Tuning a minibinder against a bacterial DUF4325 protein

The target was a bacterial protein containing a DUF4325 domain. Its binding site lay mostly in loops, around E11 to D22 and N53 to A58, with the helical S59 and S60 alongside and V141 and V142 at the end of the chain.

Target sequence: MEISILENFSEYPGLRHCKISDKSGEEFYHSVLNEKFYEVFSNDEKLIVDLDNTGGYASSFLDEAFGNLVFDFTLEKVKNKIEIISTQEPHWKDMILDKTFKEWENRRLQKVNPVVTLTHKPWYRLVENNLIKDVWESPVVV

The starting binder, 86 residues long, met this site with helices 1 and 4.

Starting sequence: QELDEDLSRQLLEEILELLSDEFDYPPDYFLDYFGDDDVTIRDLLRALQRMLERHFEKGRPRRSSESRFEWWYKQFAQIKDAFESR

All structures and changes in binding described here were computed, not measured. Each round edited the working design, the best binder so far, and was judged against it.

Round 1 combined S67K and W71V in helix 4. S67 had only grazed the target, while W71 lay against the target's Y12 and G55 to A58 and hydrogen-bonded to the backbone of P13 and G56. Predicted binding was greatly reduced, and no reliable pose emerged. Losing the broad indole ring was a plausible cause, but the pairing left that open.

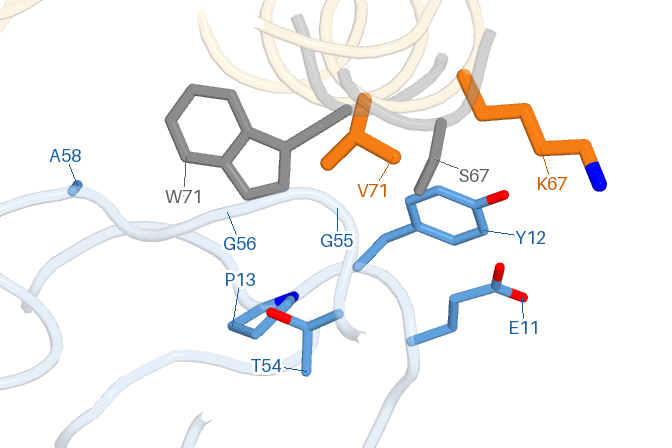
W71V and S67K near the target's E11, Y12, G55 and G56, with old side chains gray, new ones orange and target residues blue. Dashes in these pictures mark polar contacts in a single prediction; the discussion ignores those that don't recur across predictions.

Round 2 made L7Q and E14Y in helix 1. L7 had rested on the target's K19. E14 had touched the target's L15, R16 and I20, hydrogen-bonding to S60 and the R16 backbone. The variant came out far behind in the prediction, with its placement uncertain. Either the lost leucine surface or the lost carboxylate could have been responsible.

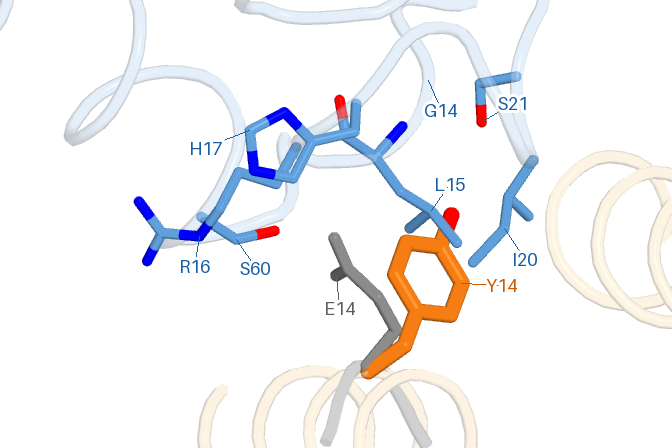
E14Y laid onto the earlier pose, near the target's L15, R16 and S60.

Round 3 tried E17N, removing a helix 1 salt bridge to the target's R16. The modelled interaction got stronger, and this became the working design. N17 only brushed the target's S59 and S60. Elsewhere, the binder's Q10 settled on the target's H17 and its E70 hydrogen-bonded to Y12, while its E14 stopped packing against R16. The salt bridge was evidently dispensable, and the gain may have come from this resettling.

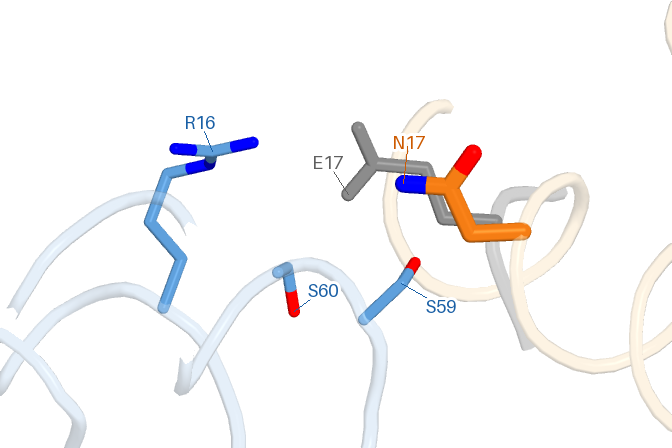
E17N beside the target's R16, S59 and S60.

Round 4 paired L18F, at a helix 1 contact with the target's L15, with Q78N, at a helix 4 hydrogen bond to the target's S21. The pair was predicted to be very harmful and gave no dependable complex. Phenylalanine might have crowded the site, or asparagine might have fallen short.

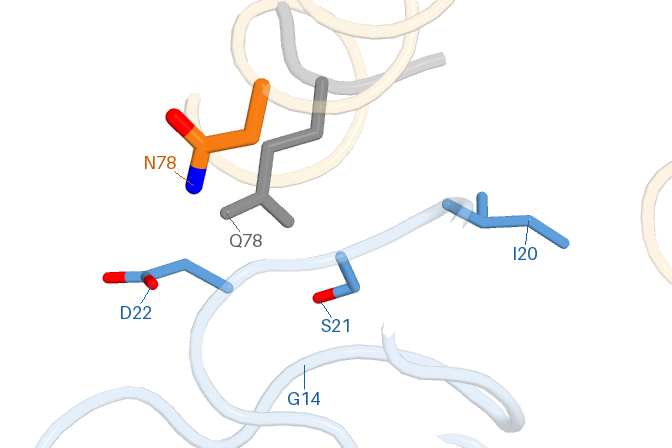
Q78N near the target's S21 and D22.

Round 5 tested W71V alone, replacing the ring that spanned the target's Y12 and G55 to A58. The variant was far inferior by the score and could not be placed with confidence, so this edit sufficed for a large predicted loss. Glycines leave backbone exposed, which suits a flat ring with an NH donor. Valine offers neither feature.

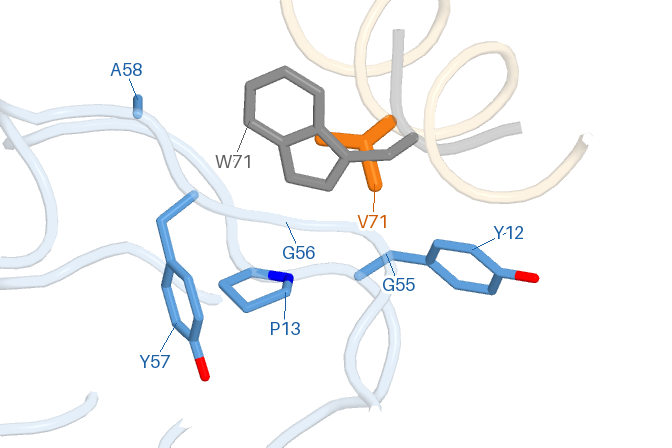
W71V among the target's Y12, P13 and G55 to A58.

Round 6 made R68L in helix 4, where the arginine had only skimmed the target's G55. The modelled interaction got much weaker, and the pose became uncertain. So faint a contact did not explain the loss.

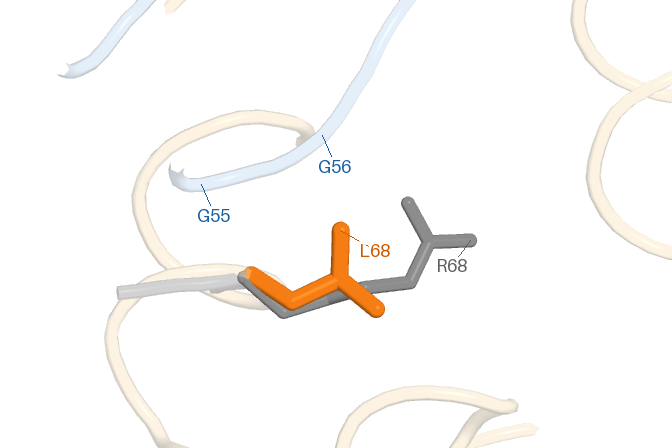
R68L next to the target's G55 and G56.

Round 7 combined L3V, E14W, R63D and I79M. On the target, L3 had touched V142, E14 had hydrogen-bonded to R16 and S60, R63 had formed a salt bridge with E89, and I79 had rested on L15. Predicted binding fell sharply, leaving no trustworthy pose. Losing the E14 carboxylate or putting an acid near the target's E89 could each have hurt, but neither was isolated.

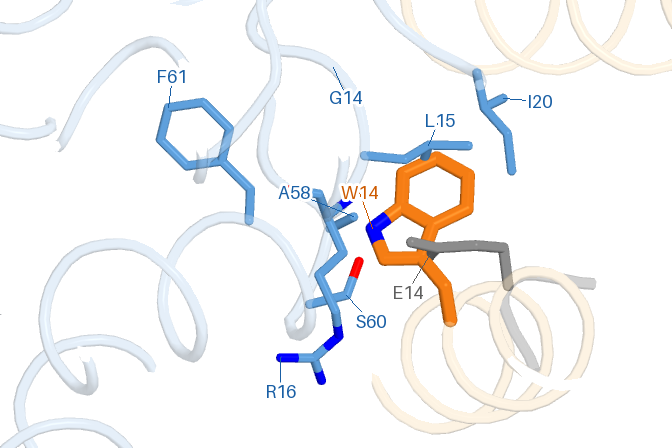
E14W laid onto the earlier pose, near the target's L15, R16 and S60.

Round 8 brought together E2S, L11I, E70R and W71E. E2 had grazed the target's V142, L11 had lain against its I20, and E70 and W71 both met its Y12. This variant came out far behind in the prediction, without a settled pose. Removing the tryptophan was probably enough, so little could be learned about the other edits.

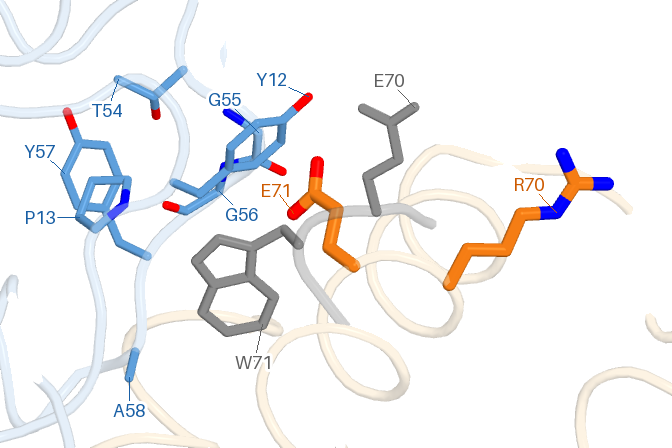
W71E and E70R laid onto the earlier pose, near the target's Y12, G55 and G56.

Round 9 made L3A and S67K. L3 had leaned on the target's V142, and S67 had lightly touched its E11, Y12, T54 and G55. Predicted binding was improved, and both edits were kept. A3 still met V142. K67 lay against the target's E11 and G55, forming a salt bridge with E11 and a hydrogen bond to the N53 backbone. The lysine's reach and charge likely helped, though it shared the round with L3A. Its presence here also pointed to W71V as the trouble in round 1.

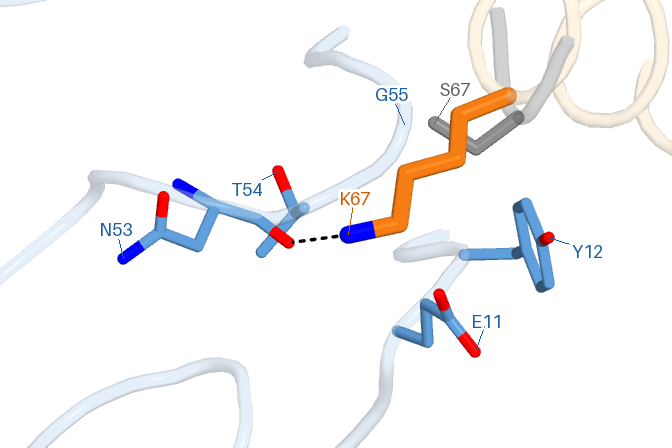
S67K near the target's E11, N53 and G55.

Round 10 introduced D6R, Q10L, L44A and E53A. In helix 1, D6 had formed a salt bridge with the target's K19, and Q10 was by then only brushing its H17, K19, I20 and T117. L44 and E53, in helix 3, had no lasting target contact. The set was predicted to be helpful and entered the working design. R6 hydrogen-bonded to the target's V141 backbone and lay against V142, while L10 rested on its H17. The binder's A3 also reached V141, and its E14 packed against R16 again. A better hold on the target's tail and more nonpolar contact may explain the gain, but no single edit could be credited.

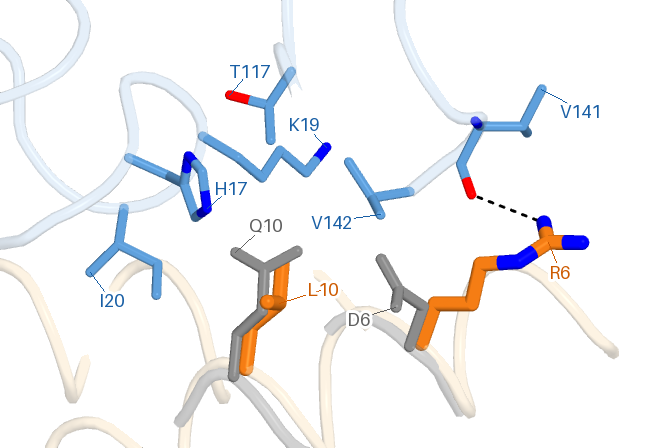
Q10L and D6R near the target's H17, K19, V141 and V142.

Round 11 combined W71V and Q78N, changing the ring on the target's glycine-rich loop and the amide bonded to its S21. The modelled interaction got much weaker. A pose survived, in which V71 touched only the target's Y12 and G55, and N78 still met S21, but their hydrogen bonds were gone. The binder's L7 and A82 also lost their contacts with the target's K19 and I20. Both replacements seemed too short, though only W71V had been tested alone.

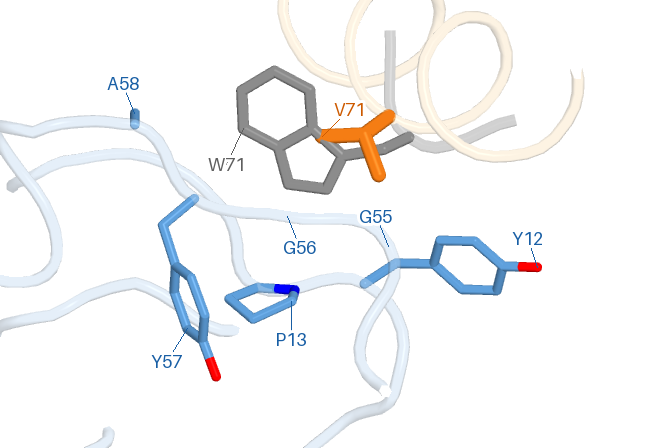
W71V facing the target's Y12, P13 and G55 to A58.

Round 12 tried K67H, replacing the lysine that bridged to the target's E11 and bonded to its N53 backbone. The edit was predicted to be very harmful, and no convincing pose was found. Shorter and mostly uncharged, histidine probably could not maintain those links. Its ring may also have fitted poorly where a small serine had been tolerated.

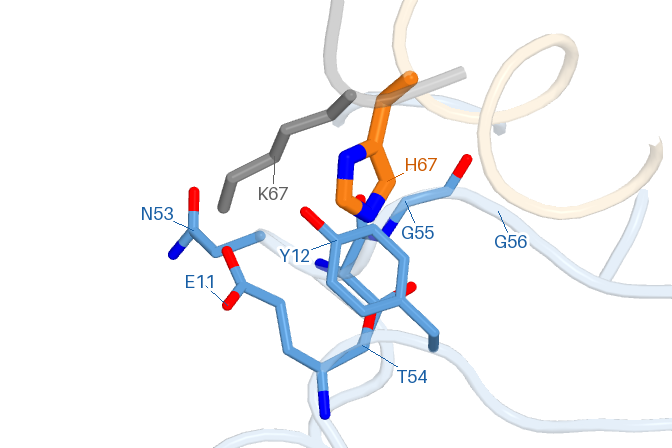
K67H laid onto the earlier pose, near the target's E11, N53 and G55.

Round 13 made Y29S in helix 2 and K80Q in helix 4, neither at a steady target contact. Predicted binding was essentially unchanged, and the edits were not kept. The new residues also stayed clear of the target, which probably explains why only minor contacts shifted.

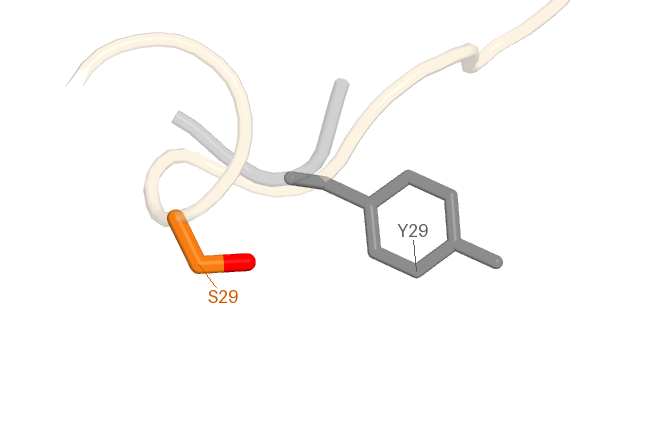
Y29S with the old binder laid onto the new pose and no target residue close enough to draw.

Round 14 tested K74H in helix 4, where the lysine lay against the target's Y12. The edit was predicted to be harmless but offered no clear gain, so the lysine stayed. H74 also rested on Y12, suggesting that this contact needed surface more than charge.

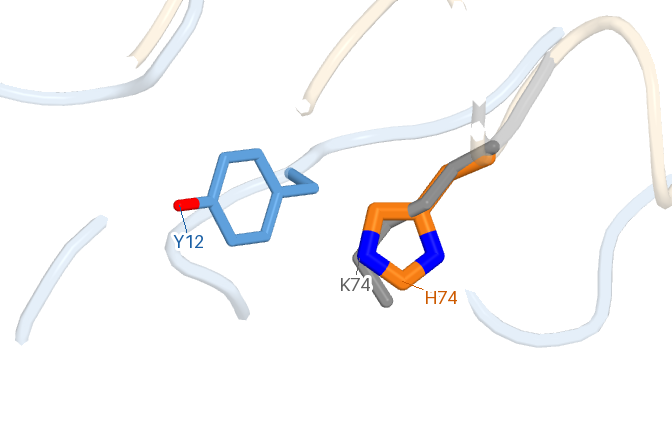
K74H against the target's Y12.

Round 15 made E14L alone. The glutamate had touched the target's L15 and R16 and hydrogen-bonded to S60 and the R16 backbone. The variant was far inferior by the score, with no reliable placement. Leucine is close in size but cannot accept hydrogen bonds. Together with the tyrosine and tryptophan variants, this suggested that the carboxylate mattered.

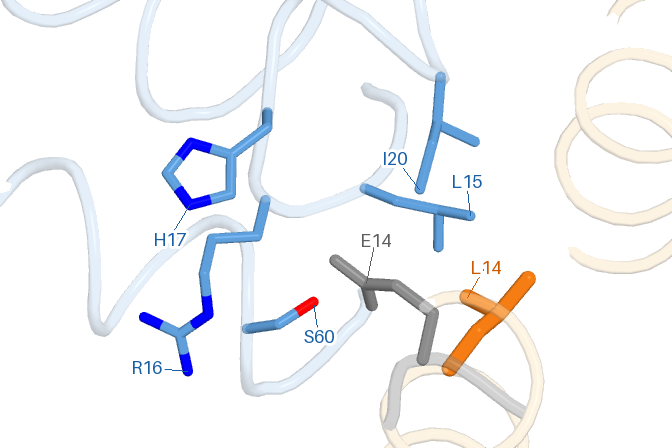
E14L laid onto the earlier pose, near the target's L15, R16 and S60.

Round 16 paired L11I, at the helix 1 contact with the target's I20, with L52V in helix 3, away from the interface. The pair came out ahead in the prediction and was kept. I11 still met I20, and V52 made no steady target contact. The binder's R68 gained a hydrogen bond to the target's Y57 backbone and its Q78 one to D22, while its K67 slipped off G55. A subtle repacking may have helped, though either edit could have caused it.

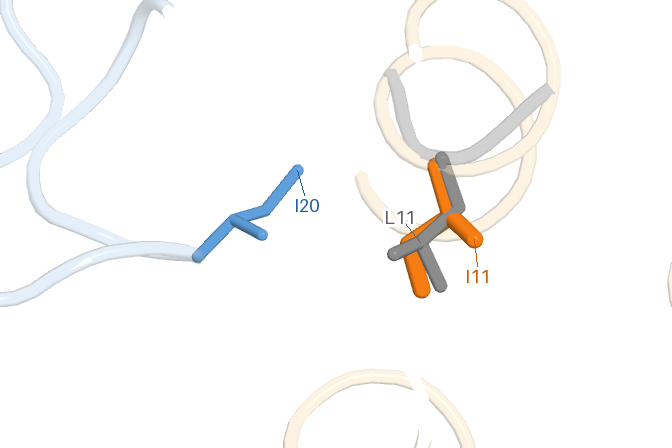
L11I against the target's I20.

This was the best design overall, far ahead of the start in predicted binding and with a confidently modelled interface. It carried L3A, D6R, Q10L, L11I, E17N, L44A, L52V, E53A and S67K.

Final sequence: QEADERLSRLILEEILNLLSDEFDYPPDYFLDYFGDDDVTIRDALRALQRMVARHFEKGRPRRSSEKRFEWWYKQFAQIKDAFESR

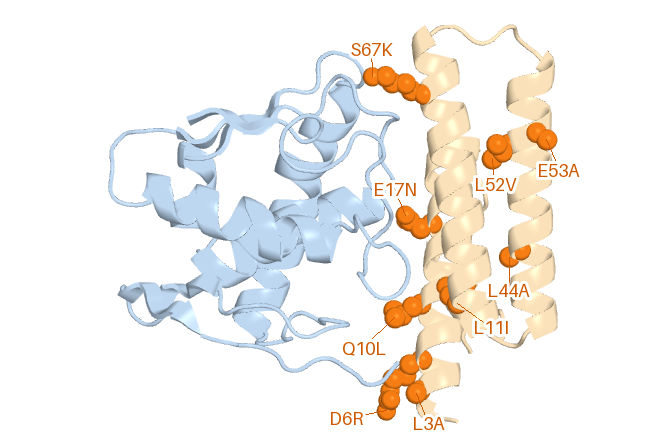
The final complex, with the target pale blue, the binder pale orange and side chains that differ from the start as orange spheres.

Against this target, the predictions favor a binder that satisfies exposed loop backbone. Helix 4 is best served by tryptophan at 71 over the glycine-rich loop, lysine at 67 for the target's E11 and N53, and arginine at 68, which ended up bonded to the target's G55 and Y57 backbone. Helix 1 is best served by glutamate at 14 for the target's R16 backbone and S60, and by asparagine over glutamate at 17.

With less direct evidence, the predictions support arginine at 6 for the target's tail, glutamine at 78 for its S21 and D22, and aliphatic side chains at 10, 11, 18 and 79 for its H17, I20 and L15. Position 74 accepts lysine or histidine. They argue against shrinking W71, replacing E14 with a nonpolar or aromatic residue, and making K67H or R68L. They also caution against preserving every salt bridge, since those at binder positions 6 and 17 were both given up as predicted binding improved.